A cysteine marks the point where a helix gives way to a loop, with an isoleucine and a phenylalanine just beyond it. It belongs to a site of mixed hydrophobic and charged residues on the target, a DUF4224 domain-containing protein from Chitiniphilus shinanonensis. The binder is a nanobody (VHH). All structures and binding outcomes here are predictions, with no affinity measurements behind them.

Target sequence: MIRLDRERLREITGLQQRGAQVRWFKRHFGVELPCDQAGPILTEQAFEALVNKRCGIFAGAEGVQSARPRVHPRSR

Starting nanobody: QVQLVESGGGLVQPGGRLRLSCAASGFTHVILAVQWYRQSPGTERELVAAILQLSGRTDYGDSVKGRFTISRDNAKTTVYLEMNSLKPEDTATYYCSAFVPPDEYWGRGTQVTVSS

Co-folded model of the target and the binder:
Amino acid sequence: MIRLDRERLREITGLQQRGAQVRWFKRHFGVELPCDQAGPILTEQAFEALVNKRCGIFAGAEGVQSARPRVHPRSR
Amino acid sequence: QVQLVESGGGLVQPGGRLRLSCAASGFTHVILAVQWYRQSPGTERELVAAILQLSGRTDYGDSVKGRFTISRDNAKTTVYLEMNSLKPEDTATYYCSAFVPPDEYWGRGTQVTVSS
């Protein structure tokens, strides 16, 4: 399993500080990640699962949250 | 400033092929996932294909597996949907979406019509 490194975490979150990154994951994915000197501890596989769940990307039937669209319609 | 623009739709005969593009511009945060959806009149929107932008992992709906391929350019600003062996039931408006937490962004869609 490949852990997300410092550069990947900055790329994903847009944040430099590891404390801010941990809070970002809690805010947007509802997960409380352990953290070390390199930042939140999260593998690429686990992150992909979070994204799948959040977006409904073939993560099984329960991945329907992204099916509630923010399609143009609300802002015409 | 933020835009997703689909292109490449059109009218094609059964068995034909088309390549759709979804061009992303103006995004200041990384796009984590791009998806293609389609919708025909009288049906619910269907997830067709997805690509996770950081890993490049792809996935497909059962109805298009083996016929459609999602890919991206090296700059990750354009995502493609290569559609082969097109069937009349593939006729739909195809939409791309981009996940940039906390939001999902959507294009206007491009029409694909498969008919003789």

Residues are numbered sequentially along each chain, without an antibody numbering scheme. Each mutant is made from, and compared with, the working design, meaning the best one so far.

## Mutant 1: L54W

L54W, in CDR2, leaves the modelled interface about as good as before. The binder's Leu54 rests against the target's Ile12 and Phe47. Tryptophan offers more hydrophobic surface, but the mutant cannot be placed reliably, so its contacts are unknown. Leucine stays.

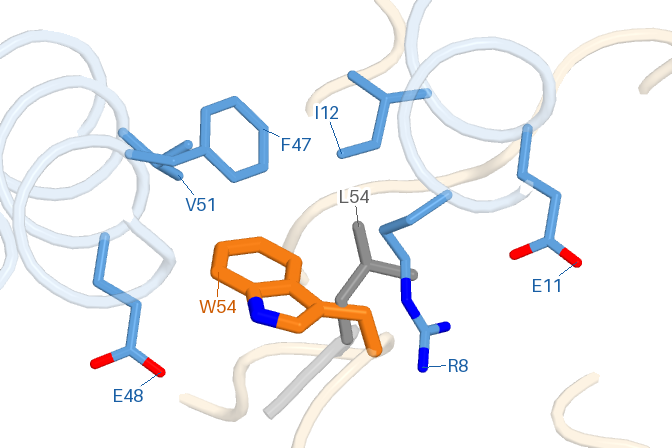
L54W, with the old side chain gray, the new one orange, and target residues, including Ile12 and Phe47, blue. In every panel, a dashed line is a polar contact in that particular model; the description keeps to bonds found in a majority of the models.

## Mutant 2: D59L

Predicted binding is essentially unchanged by D59L, also in CDR2. Asp59 lies against the target's Phe58, a plausible partner for leucine, but no dependable pose shows whether the two meet. The working design keeps aspartate.

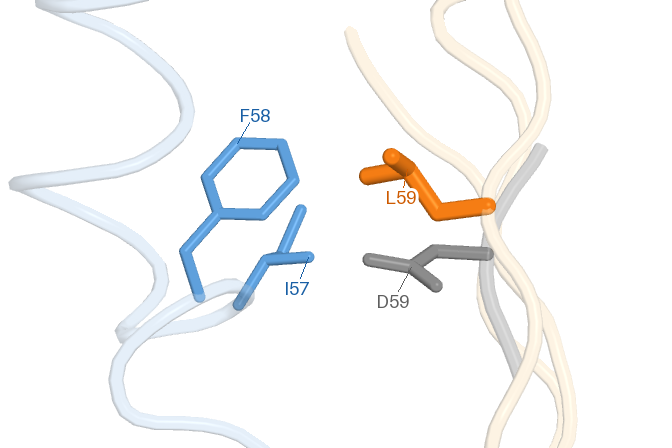
D59L beside the target's Ile57 and Phe58.

## Mutant 3: V30P

With V30P in CDR1, the modelled interface neither improves nor deteriorates. Valine contacts the target's Glu11 and Ile12, while proline, in a shifted pose, keeps only Glu11. Restricting the backbone brings no evident gain by itself, and the substitution is set aside.

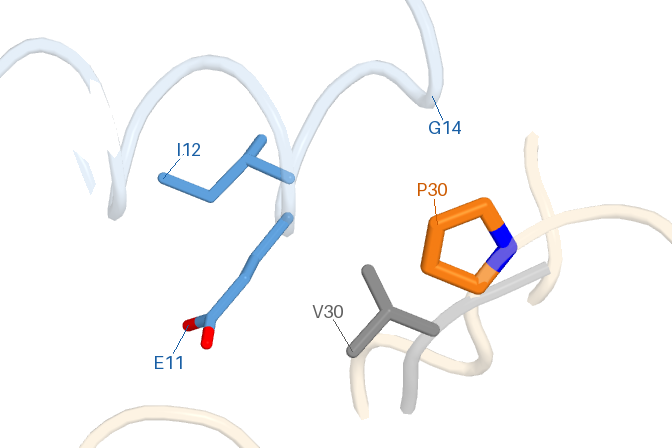
V30P near the target's Glu11, Ile12 and Gly14.

## Mutant 4: P102H

The CDR3 substitution P102H makes no appreciable difference to predicted binding. Pro102 sits against the target's His28 and forms a backbone hydrogen bond with its Arg54. The mutant's pose is too uncertain to say what histidine does, and proline remains.

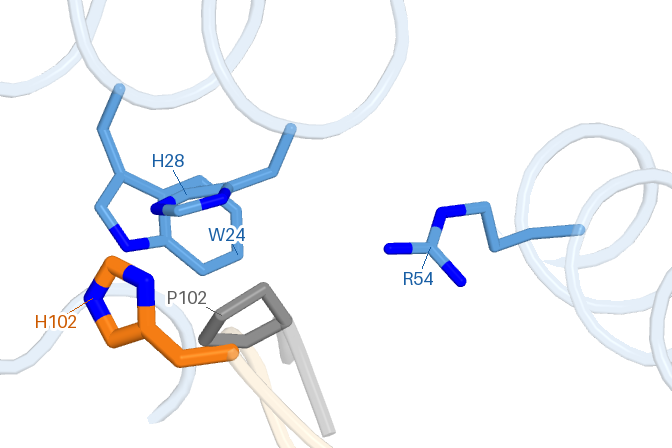
P102H laid onto the earlier design's pose, with the target's Trp24, His28 and Arg54.

## Mutant 5: H29R/V30P

The modelled interface improves with H29R/V30P in CDR1. His29 has no stable partner, whereas arginine grazes the target's Trp24 and the stretch from Glu11 to Gly14. Pro30 lies against target Glu11 and Ile12. As the pose shifts, the binder's Leu54 and Ser55 gain backbone hydrogen bonds with target Glu48, although some packing elsewhere is lost.

Since V30P alone is neutral, arginine probably makes the difference, by itself or together with proline. Both substitutions enter the working design.

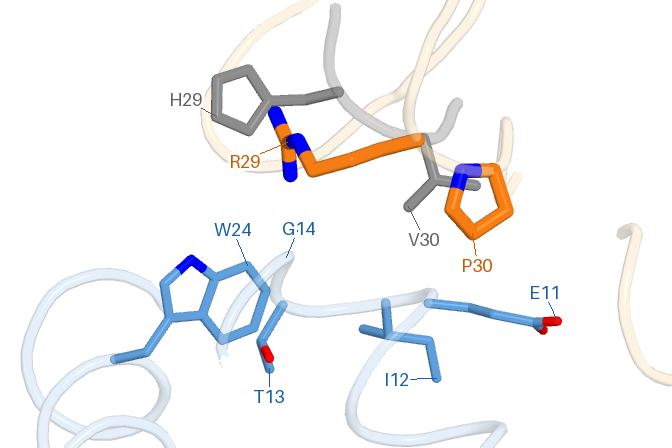
H29R/V30P with the target's Glu11, Ile12, Thr13, Gly14 and Trp24.

## Mutant 6: L32E

L32E, in CDR1, is predicted to boost binding greatly. Leucine contacts the target's Ile12, Phe47 and Val51. Glutamate keeps Phe47 and Val51 and adds a salt bridge to target Arg8.

Glutamate likely suits this spot because its methylene groups can cover hydrophobic surface while its carboxylate reaches a neighbouring positive charge. That appears to outweigh some lost packing by the binder's Pro30 and Leu54. Glu32 is carried forward.

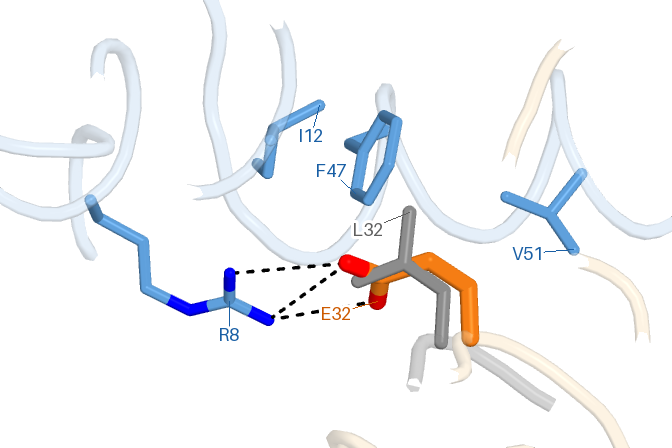
L32E among the target's Arg8, Ile12, Phe47 and Val51.

## Mutant 7: L52F

The modelled interface deteriorates sharply with L52F in CDR2. Leucine touches the target's Glu48, and phenylalanine also reaches Val51 and Asn52, but the pose moves. The binder's Leu54 loses its hold on Glu48, and its Glu32 comes close to the like-charged target Glu44.

A new salt bridge from binder Arg57 to Glu48 evidently does not compensate. The larger ring seems to gain contacts at its neighbours' expense, so leucine is retained.

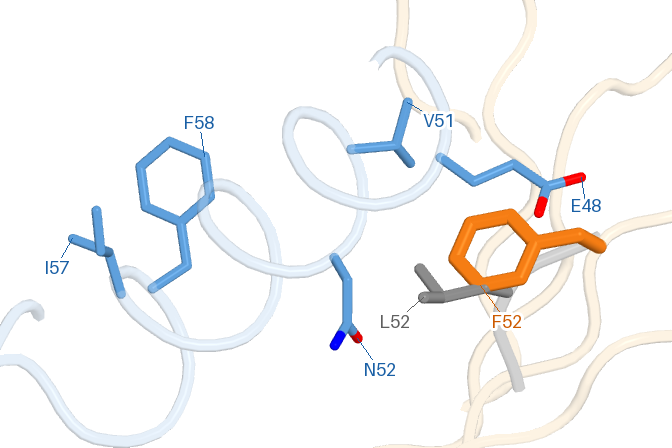
L52F with the target's Glu48, Val51, Asn52, Ile57 and Phe58.

## Mutant 8: E32D

Shortening the CDR1 acid through E32D is predicted to diminish binding. Aspartate still meets the target's Phe47 and Val51, but the salt bridge to Arg8 disappears. The charge is the same, so the likely problem is reach, as aspartate is one methylene shorter. Glu32 stays.

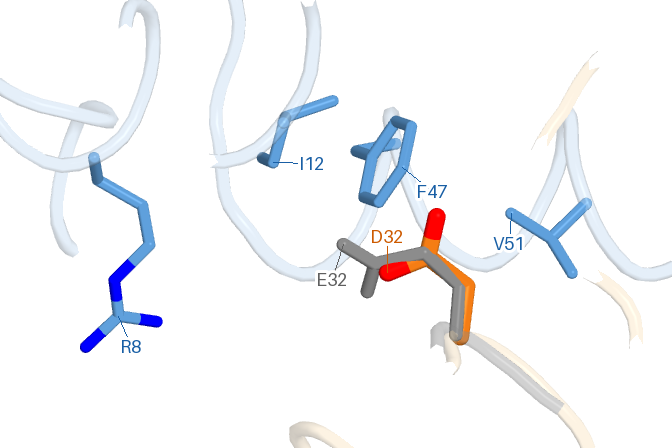
E32D with the target's Arg8, Ile12, Phe47 and Val51.

## Mutant 9: E104K

E104K reverses a charge in CDR3, and predicted binding holds steady. Glutamate forms a salt bridge with the target's Arg70, while lysine only brushes its Cys55. The contacts do not explain why losing this pair costs so little. The working design is unchanged.

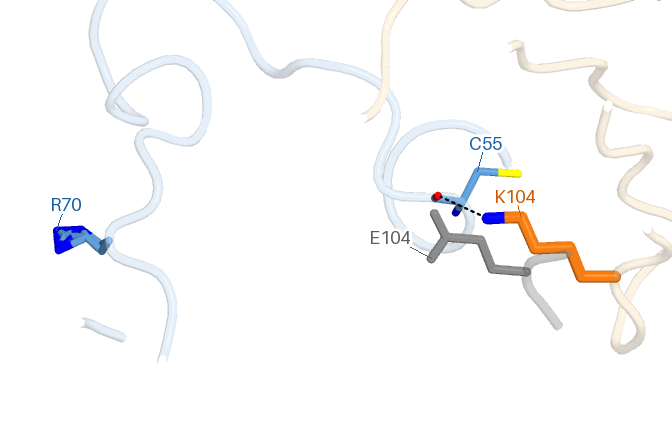
E104K with the target's Cys55 and Arg70.

## Mutant 10: S55H

With S55H in CDR2, the modelled interface deteriorates. Serine hydrogen-bonds to the target's Glu48. Histidine keeps that bonding, adds a bond to target Glu44 and lies against both acids, but the binder's Leu54 loses its backbone hydrogen bond with Glu48. The extra bulk may disturb the loop's fit, and serine is kept.

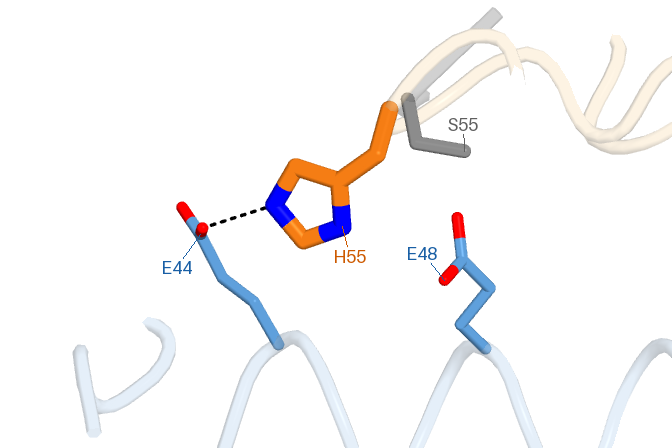
S55H beside the target's Glu44 and Glu48.

## Mutant 11: P30N

P30N, in CDR1, is predicted to diminish binding. Proline's packing against the target's Glu11 gives way to a hydrogen bond from asparagine. Valine and proline perform alike here, so nonpolar contact may matter more than a bond that must compete with water. Pro30 remains.

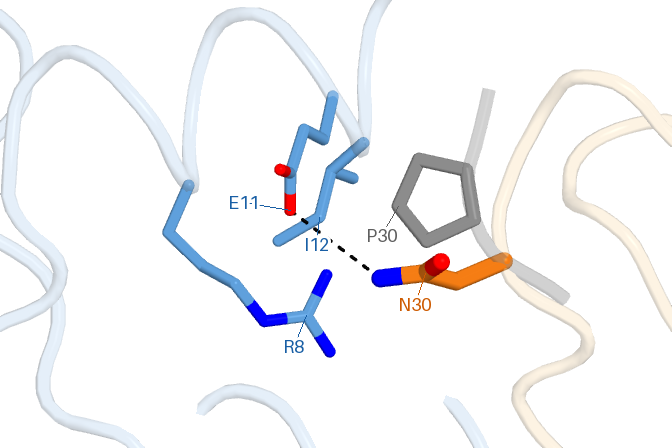
P30N near the target's Arg8, Glu11 and Ile12.

## Mutant 12: S55Y/R57F

S55Y/R57F puts two aromatic rings into CDR2, and the modelled interface deteriorates severely. Beforehand, Ser55 bonds to the target's Glu48 and the binder's Arg57 has no lasting contact. No trustworthy pose emerges for the mutant, so neither substitution can be singled out. Both are dropped.

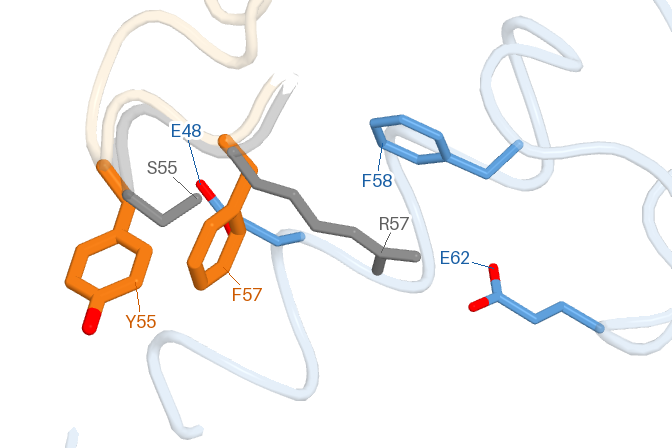
S55Y/R57F laid onto the earlier design's pose, with the target's Glu48, Phe58 and Glu62.

## Mutant 13: L54W/E104K

Combining CDR2 and CDR3 substitutions in L54W/E104K is predicted to boost binding. Leu54 contacts the target's Glu44 and Glu48, whereas tryptophan, in a shifted pose, lies along Glu44 and Gln45. Lys104 gives up the salt bridge to target Arg70 and finds no stable partner. Elsewhere, binder Gln35 bonds to the backbone of target Cys55, and binder Asp59 reaches target Ile57.

E104K alone is neutral in this same background, which points to tryptophan or to the combination. L54W is neutral in the starting design, so context seems to matter. Both join the working design.

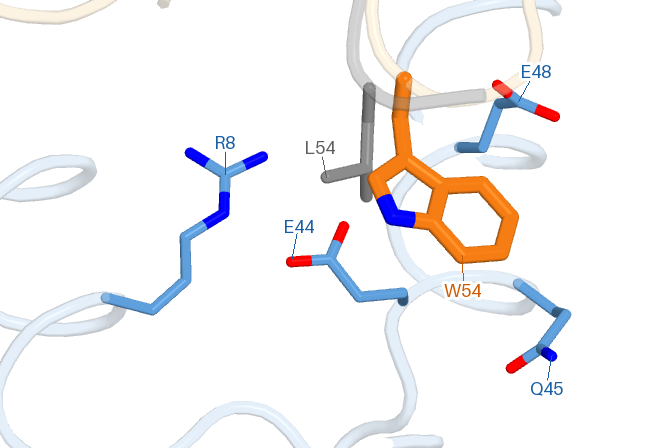
L54W with the target's Arg8, Glu44, Gln45 and Glu48.

## Mutant 14: P30D/D59V

P30D/D59V, spanning CDR1 and CDR2, is predicted to diminish binding greatly. Asp30 gains a salt bridge to the target's Arg8 but places a negative charge beside Glu11, proline's former partner. Val59 keeps aspartate's contacts with target Ile57 and Phe58, while binder Gln35 loses its bond to Cys55.

Repulsion from Glu11 is a plausible cause, although the two substitutions are not separated. Neither is kept.

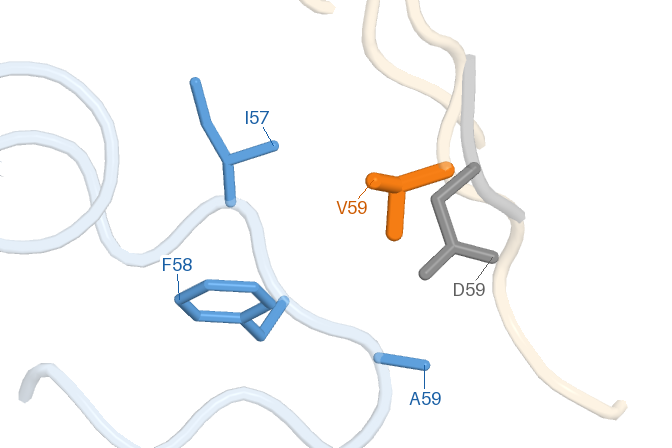
D59V, with the old binder laid onto the new pose, near the target's Ile57, Phe58 and Ala59.

## Mutant 15: R29E/D59S

Under R29E/D59S, again in CDR1 and CDR2, the modelled interface deteriorates steeply. In the working design, Arg29 donates a hydrogen bond to the backbone of target Ile12. Glutamate cannot do this and only skims the target's Trp24 and His28. Ser59 keeps target Phe58 but loses Ile57.

The pose also shifts, breaking the salt bridge between binder Glu32 and target Arg8. That loss may explain much of the decline, whichever substitution causes it. Both are discarded.

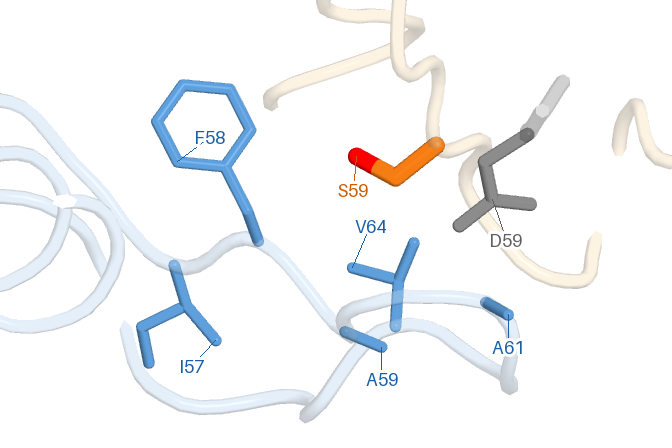
D59S with the target's Ile57, Phe58, Ala59, Ala61 and Val64.

## Mutant 16: F99W

F99W enlarges a CDR3 ring, and the modelled interface improves. Phenylalanine contacts the target's Phe29, Val51, Arg54 and Cys55, while tryptophan settles against Cys55 and Ile57. In the altered pose, binder Ala33 also meets Ile57, and binder Gln35 trades its bond to the Cys55 backbone for bonds to the backbone of target Gly56 and Ile57.

The benefit probably comes from a better fit around this target loop, despite some lost packing. Trp99 is adopted.

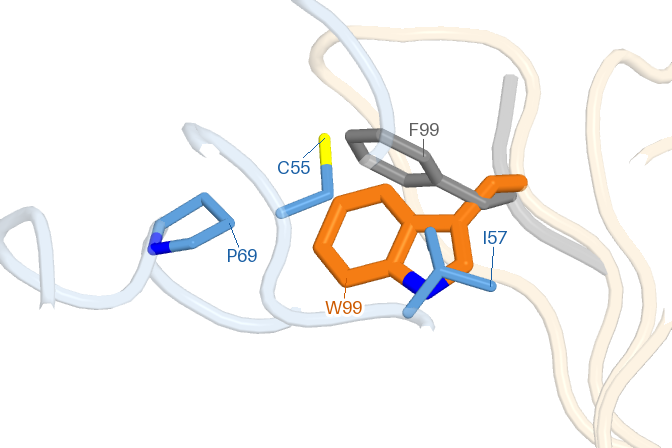
F99W, with the old binder laid onto the new pose, beside the target's Cys55, Ile57 and Pro69.

## What this target wants

The best design overall carries H29R/V30P/L32E/L54W/F99W/E104K. Its interface is modelled with confidence, and its predicted binding is far better than that of the starting nanobody.

Final nanobody: QVQLVESGGGLVQPGGRLRLSCAASGFTRPIEAVQWYRQSPGTERELVAAILQWSGRTDYGDSVKGRFTISRDNAKTTVYLEMNSLKPEDTATYYCSAWVPPDKYWGRGTQVTVSS

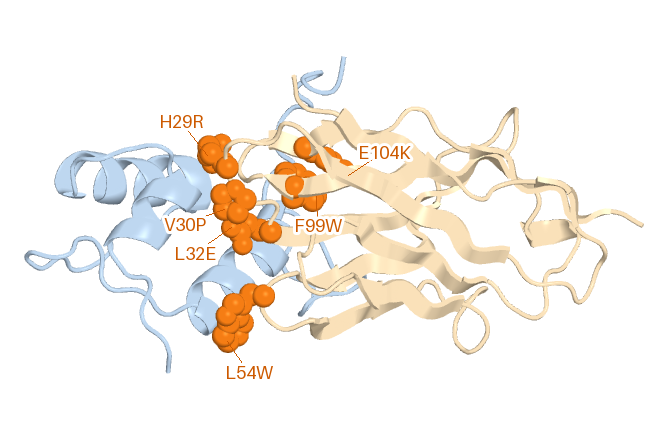
The whole final complex, with the target pale blue, the binder pale orange and the side chains that differ from the start as orange spheres.

In CDR1, the predictions favor glutamate at position 32, long enough to reach the target's Arg8 while resting on Phe47. They also favor arginine at 29, bonding to the backbone of target Ile12, together with a compact nonpolar residue at 30.

In CDR2, they favor leucine at 52 and a small hydrogen-bonding serine at 55 around the target's Glu48. Tryptophan at 54, adopted together with Lys104, lies along the same target helix. The target's stretch from Cys55 to Phe58 is held by a large aromatic at binder position 99, by hydrogen bonds from Gln35, and by packing from Ala33, Ala50 and Asp59.

The predictions argue against a shorter acid at binder position 32, bulky rings at 52 or 55, and asparagine at 30. Acids at 29 or 30 also look unfavorable, though that evidence comes only from double mutants. Against this target, an added contact can be a poor trade if it disturbs the Arg8 salt bridge or the hydrogen bonds around Glu48.